Editing a minibinder against geranylgeranylglyceryl phosphate synthase

The surface of geranylgeranylglyceryl phosphate synthase considered here combines strands, glycine-rich loops and short helices, with hydrophobic, aromatic and charged side chains among them. The binder is a helical protein of 65 residues. All structures and binding effects below are model predictions, and experiments might show something different.

Target sequence: MRGRVKNYILEKIREHGAIHMTLIDPEKTTPEVAARIAREVAEAGTSAIMVGGSIGVSEAMTDEVVLAIKRSTEVPVILFPGSPTALSRHADAVWFLSVLNSQNPYFITGAQMQGAPIVKRYGLEVLPLGYIIVGEGGAVSIVSYTRPLPFAKPEVVAAYALAAEYMGFQFVYLEGGSGGEPVPPKIVKMVKGVTTLPLIVGGGIRSPEVAKELAKAGADIIVTGTIVEESENIRETIGRIVRATREGALERSRE

Starting binder: SSDLQEEFKELWEEVYEKAMSDDDDGPEILAEAQSMFFALMGAEKNGEDEDEVLEEFIKELKKLL

Each candidate is built on, and compared with, the best design so far, called the template. Edits always name binder residues.

The first candidate is M41I, in helix 2. The starting design has no reliable pose, so M41 has no contacts to describe. Predicted binding is much stronger, and this becomes the template. The binder now docks with I41 against target F80, V140, E175 and G177, suggesting that a stiffer, branched side chain suits this partly hydrophobic hollow.

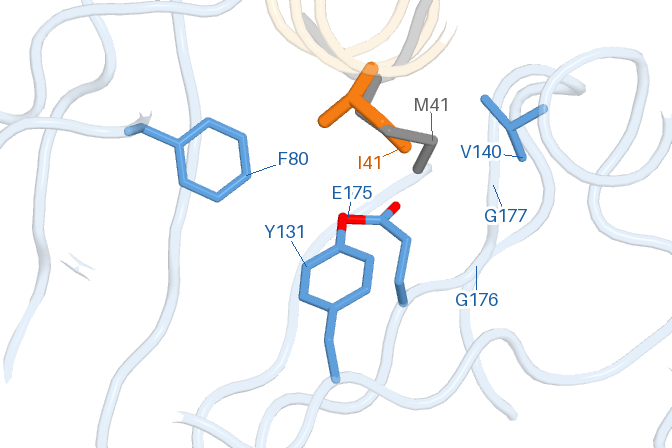
M41I near target F80, V140 and E175, with the old side chain gray, the new one orange and target residues blue. These views use one predicted model apiece and draw its polar contacts as dashes; the text counts only contacts that most of the models share.

In F8L+N46R+E48D, the original F8 rests on target I142 and V143, N46 hydrogen-bonds to the backbone of target T226, and E48 forms a salt bridge with target K28. The set is predicted to diminish binding greatly. R46 pairs with target D25 but sits near the positive K28, D48 loses steady contact, and L8 leaves V143. These losses may outweigh the new salt bridge.

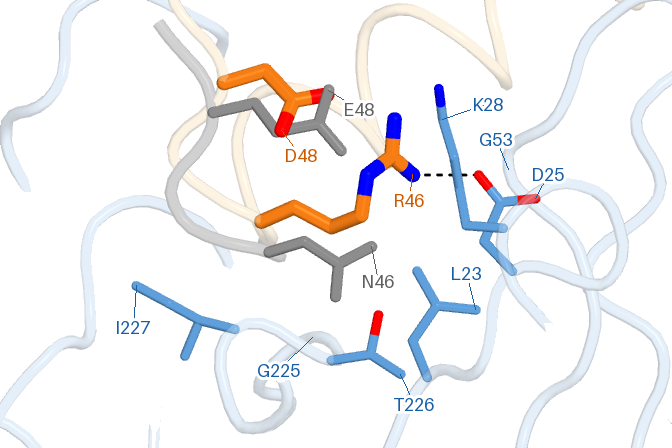
N46R and E48D near target D25, K28 and T226.

Q34M+K45A changes two polar residues in helix 2. Q34 hydrogen-bonds to the backbone of target G82, while K45 touches target L23 and V223 and pairs with E175. Predicted binding is weaker. M34 lies on target Y106 and F107, and A45 on F80, but this packing apparently fails to repay the lost polar contacts.

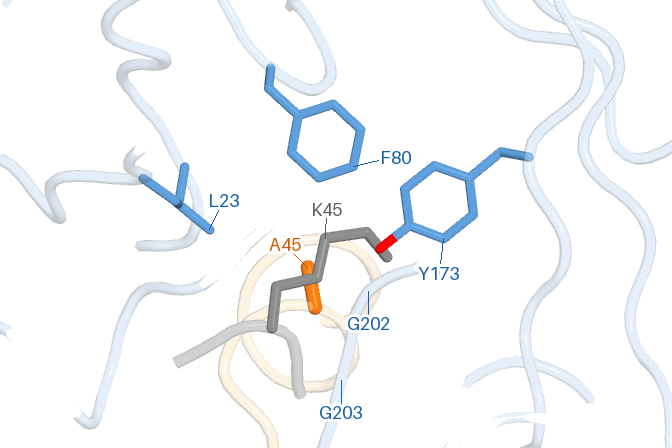
K45A near target L23, F80 and Y173.

F8Y+F38K+L40K alters three hydrophobic contacts: F8 with target I142 and V143, F38 with target F80, P81, G82 and L97, and L40 with target A139, V140 and S178. Predicted binding is far weaker, and no reliable pose remains. Burying two lysines against largely nonpolar surfaces is a likely cause.

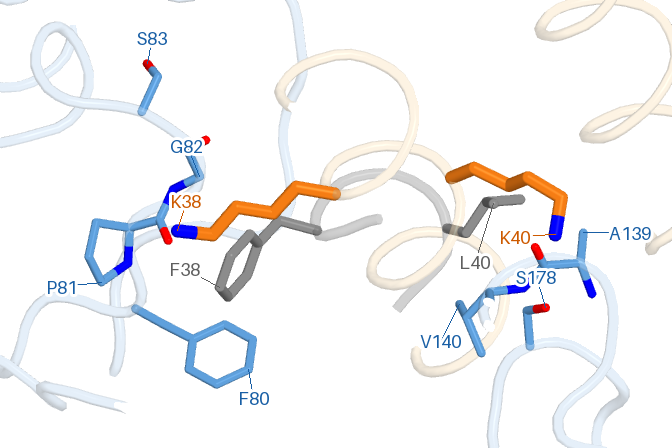
F38K and L40K near target F80, P81 and V140.

Next comes Y16F+S35A+F38I. Y16 only grazes target N104 and Y145, S35 touches target I55, and F38 lies along the F80 loop. The combination is predicted to diminish binding. F16 gains the target's Y106 and F107 rings and A35 reaches G82, but I38 no longer touches L97. Isoleucine may fill this site less well than a broad ring.

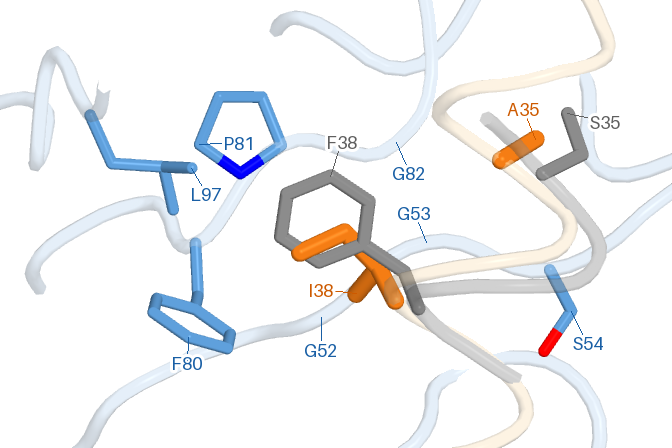
F38I and S35A near target F80, G82 and L97.

Y16F+N46R pairs the lightly engaged Y16 with N46, the partner of the target's T226 backbone. Predicted binding comes out weaker. F16 again joins the target's aromatic residues, and R46 bridges to D25 while lying near K28. Elsewhere, binder W12 and Q34 lose their hydrogen bonds to target Y145 and G82, which may offset those gains.

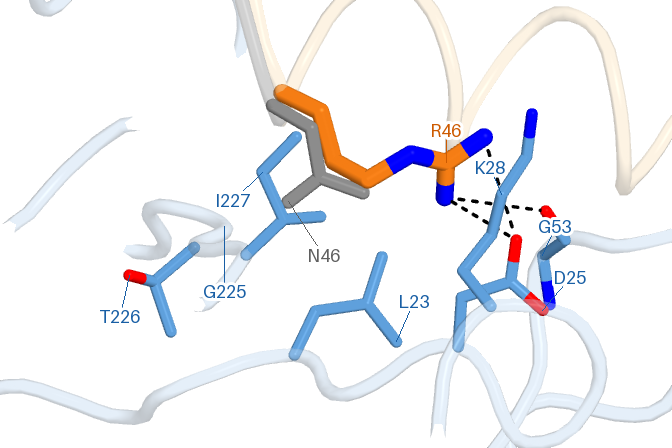
N46R near target D25, K28 and G53.

K9I+F38M+E48D replaces residues that touch target I142, the F80 loop and K28, respectively. The edits are predicted to diminish binding. All three new side chains keep the same partners, so their contacts do not explain the result, although binder Q34 does slip off target G82.

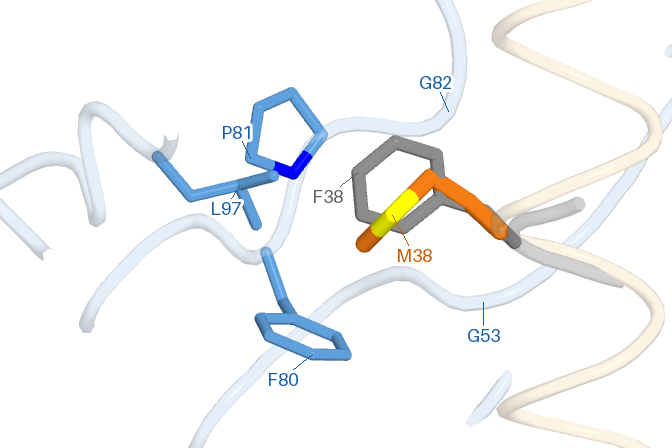
F38M near target F80, P81 and L97.

Y16F+Q34M changes Y16, at the fringe of the interface, and Q34, which contacts target G82 and Y106. Here predicted binding is weaker. Both new residues touch target F107, while binder F37 loses its hold on F107 and V143. Methionine cannot make glutamine's hydrogen bond, and the newcomers may also crowd F37.

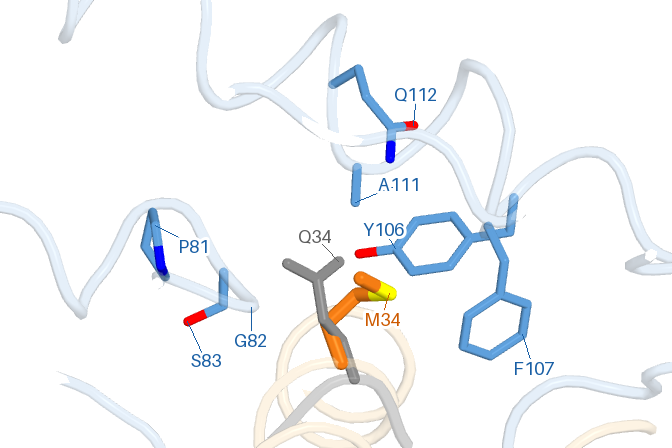
Q34M near target G82, Y106 and F107.

In Q5Y+F37L+E44K, Q5 only brushes the target around I142. F37 is surrounded by target residues including V99, F107, Y131 and V143, and E44 pairs with target R206 while lying near E175. Predicted binding is much weaker, with no dependable pose. Shrinking the buried ring and reversing the charge beside R206 are both plausible causes.

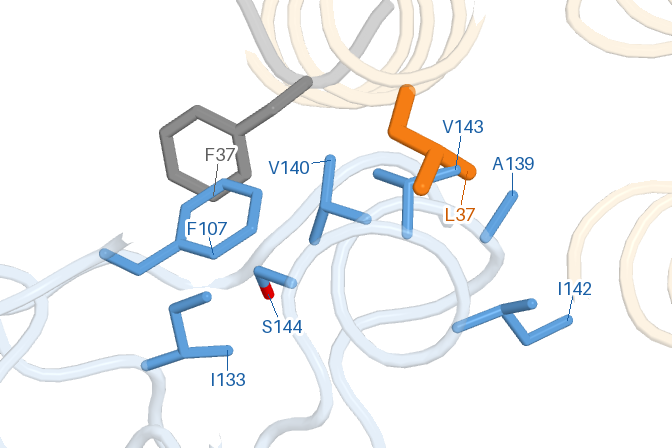
F37L near target F107, V140 and V143.

Q34A+F38L+E50K involves Q34 at target G82, F38 on the same loop, and E50 in helix 3, which hydrogen-bonds to target S178 and the A139 backbone. This is predicted to diminish binding sharply. The binder no longer docks reliably, perhaps because two hydrogen-bonding side chains and an aromatic anchor go at once.

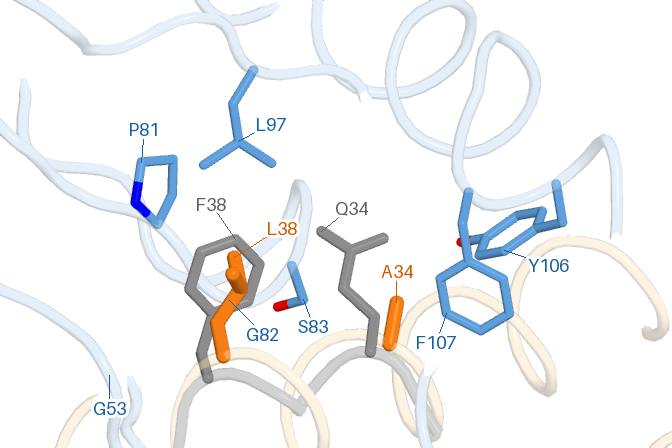
F38L and Q34A near target G82, L97 and Y106.

A33Y+F38L enlarges A33, which sits against target F107, and trims F38 beside target F80 and L97. Predicted binding is far weaker, again without a settled pose. Tyrosine may not fit where alanine did, though leucine at 38 could also be responsible.

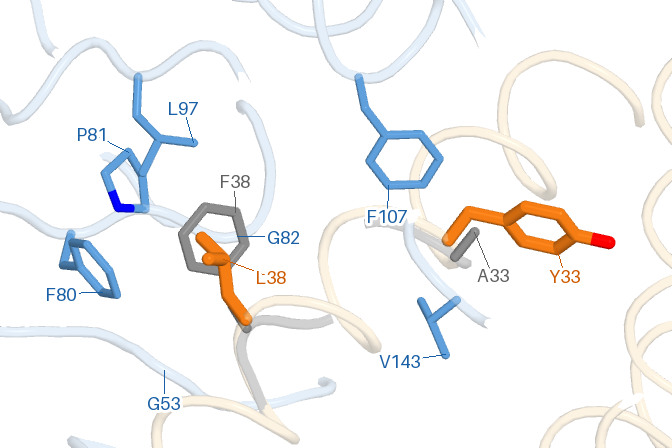
F38L and A33Y near target F80, L97 and F107.

L30R+F38G+I41M changes L30, which touches target Y106, and the two residues sharing target F80, F38 and I41. A large drop in binding is predicted. R30 finds no steady partner, G38 hardly reaches the target, and M41 shifts toward L97 and Y131. The likely cost is an emptied hydrophobic site, together with reversal of the first edit.

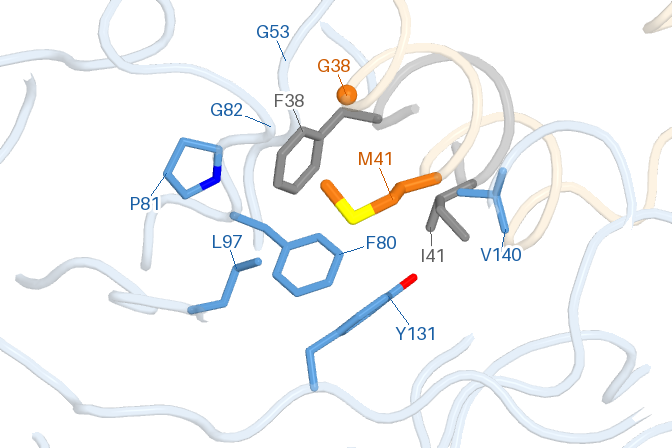
I41M and F38G near target F80, L97 and Y131.

In A39E+I41L+E44K+L54F, the old residues contact target I55, F80, R206 and A139, respectively. Predicted binding is much weaker, and no pose can be trusted. A new charge against hydrophobic I55, or lysine facing R206, could be to blame, but the four edits cannot be separated.

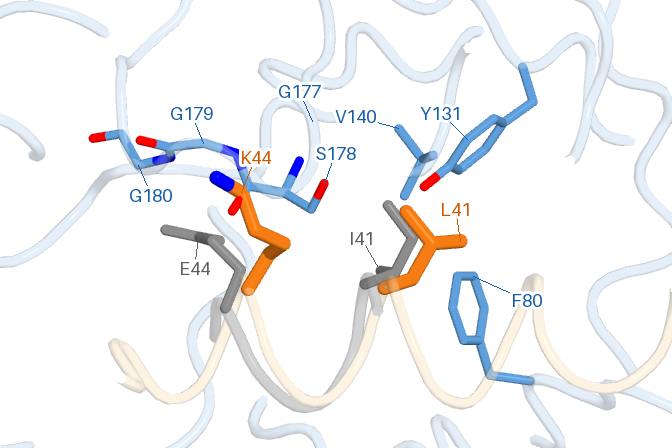
E44K and I41L near target F80, V140 and S178.

K45A+N46R edits neighbors at the end of helix 2, where K45 contacts target L23 and E175 and N46 bonds to target T226. The pair is predicted to boost binding and becomes the template. The pose shifts: A45 rests on target F80, while R46 packs on L23, pairs with D25 and hydrogen-bonds to the G52 and G53 backbones. Both edits appeared earlier in weaker candidates, so they may depend on each other, with alanine making room for arginine to settle.

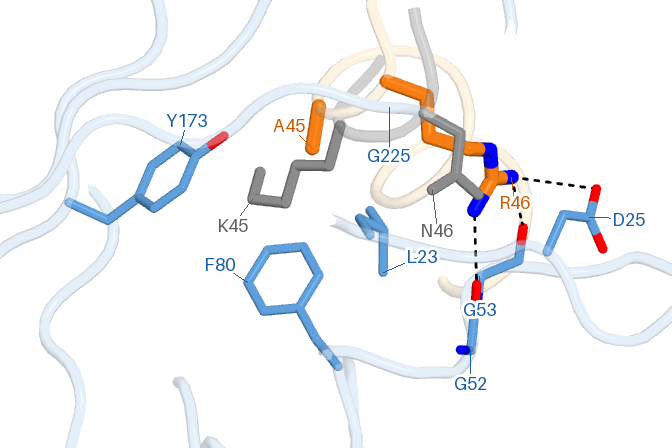
K45A and N46R near target L23, D25 and F80.

Y16F+L30R+E48D follows. In the shifted pose, Y16 and L30 have no steady partners, and E48 pairs with target K28 close to D25. Predicted binding is stronger, and all three edits carry forward. F16 packs on target Y106, F107 and Y145, R30 touches Y106, and D48 hydrogen-bonds to T226. Each had featured in a weaker candidate, so their value probably depends on the pose and the accompanying edits.

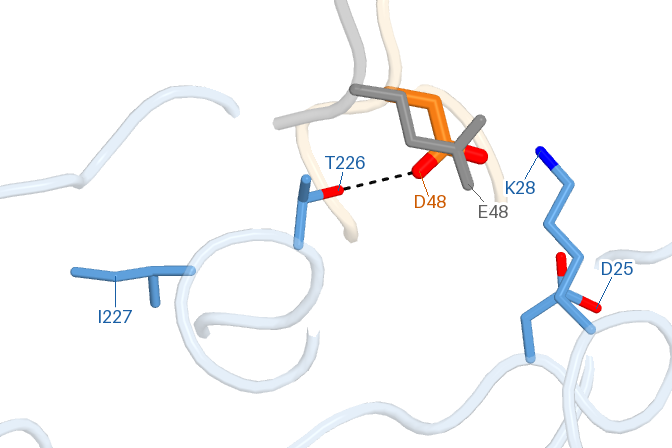
E48D near target D25, K28 and T226.

R30K+R46K+D48I+E50T alters R30 on target Y106, R46 in its network around target D25, D48 at T226, and E50 at A139. It is predicted to diminish binding substantially. K46 keeps the salt bridge but loses the bonds to G52 and T226, and the other three scarcely reach the target. Charge alone seems unable to replace these hydrogen bonds.

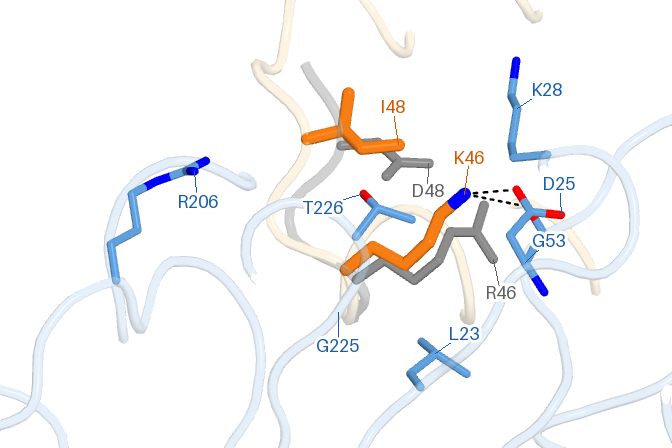
R46K and D48I near target D25, G53 and T226.

In Q5L+G42S+E44S+E56K, Q5 touches target I142, G42 skims target G53 and F80, E44 now lies against the like-charged target E175, and E56 touches target I55. The set is predicted to boost binding and becomes the template. L5 spreads over target G138, A139 and I142, S42 hydrogen-bonds to the G52 backbone, S44 bonds to E175, and K56 pairs with E27. Trading repulsion for a hydrogen bond at 44 probably helps, though no edit is tested alone.

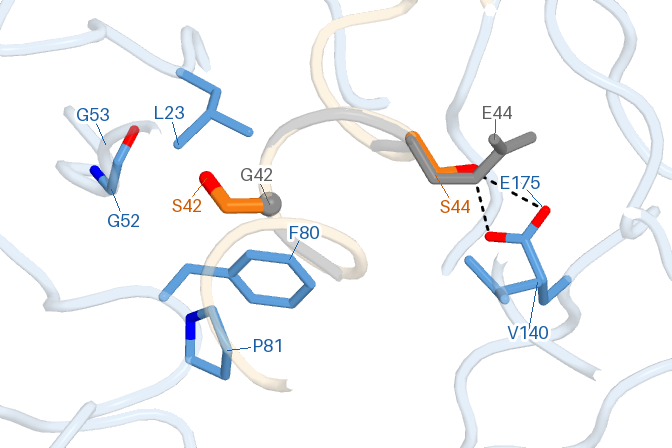
E44S and G42S near target G52, F80 and E175.

L5F+L40Q changes two leucines, L5 on target G138, A139 and I142, and L40 on target A139, V140 and V143. Predicted binding is weaker. F5 loses A139, while Q40 keeps its neighbors but places a polar amide among nonpolar groups, which is probably unfavorable.

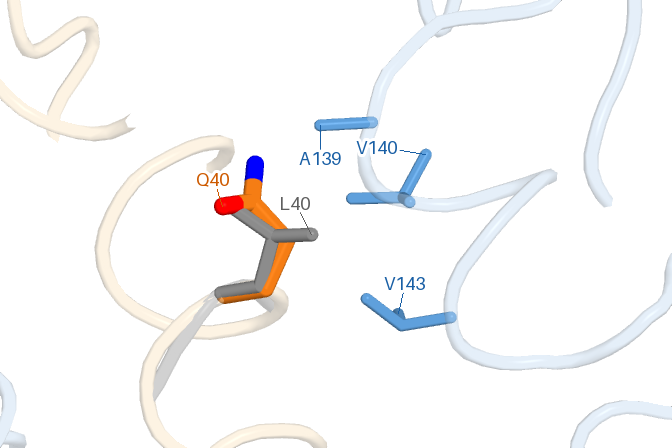
L40Q near target A139, V140 and V143.

The best design is therefore the last template, carrying Q5L+Y16F+L30R+M41I+G42S+E44S+K45A+N46R+E48D+E56K. Its modelled interface is well defined, and its predicted binding is far stronger than the starting design's.

Final binder: SSDLLEEFKELWEEVFEKAMSDDDDGPEIRAEAQSMFFALISASARGDDEDEVLEKFIKELKKLL

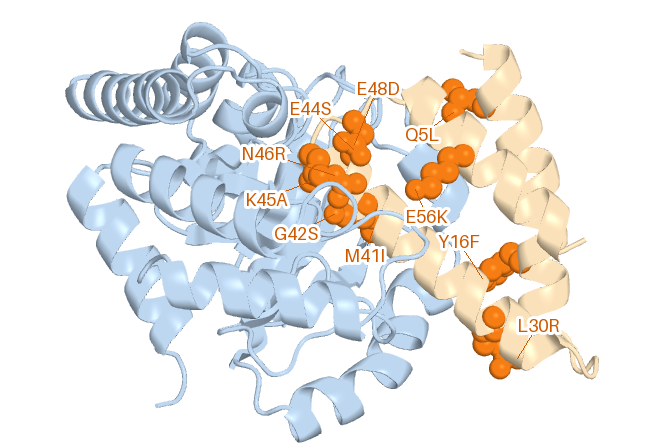
The final complex, with the target pale blue, the binder pale orange and side chains that differ from the start as orange spheres.

The predictions favor a hydrophobic center on helix 2: binder F37 against target V99, F107 and V143, F38 along the P81 loop, L40 on V140, and I41 on F80. Helix 1 extends this face, with L5, F8 and W12 around target I142 and F16 against Y106, F107 and Y145.

Further along helix 2, they favor small side chains, with serines at 42 and 44 bonding to target G52 and E175, and alanine at 45 alongside an arginine at 46 that reaches target D25. Around the edges, binder Q34 and E50 supply hydrogen bonds, while D48 and K56 complement target K28 and E27.

The predictions argue against replacing the rings at 37 and 38, putting polar groups at 40, adding bulk at 33, or placing lysine at 44 or 50. Most of these edits were tried only in combination, so the evidence is firmer for the overall pattern than for any one position.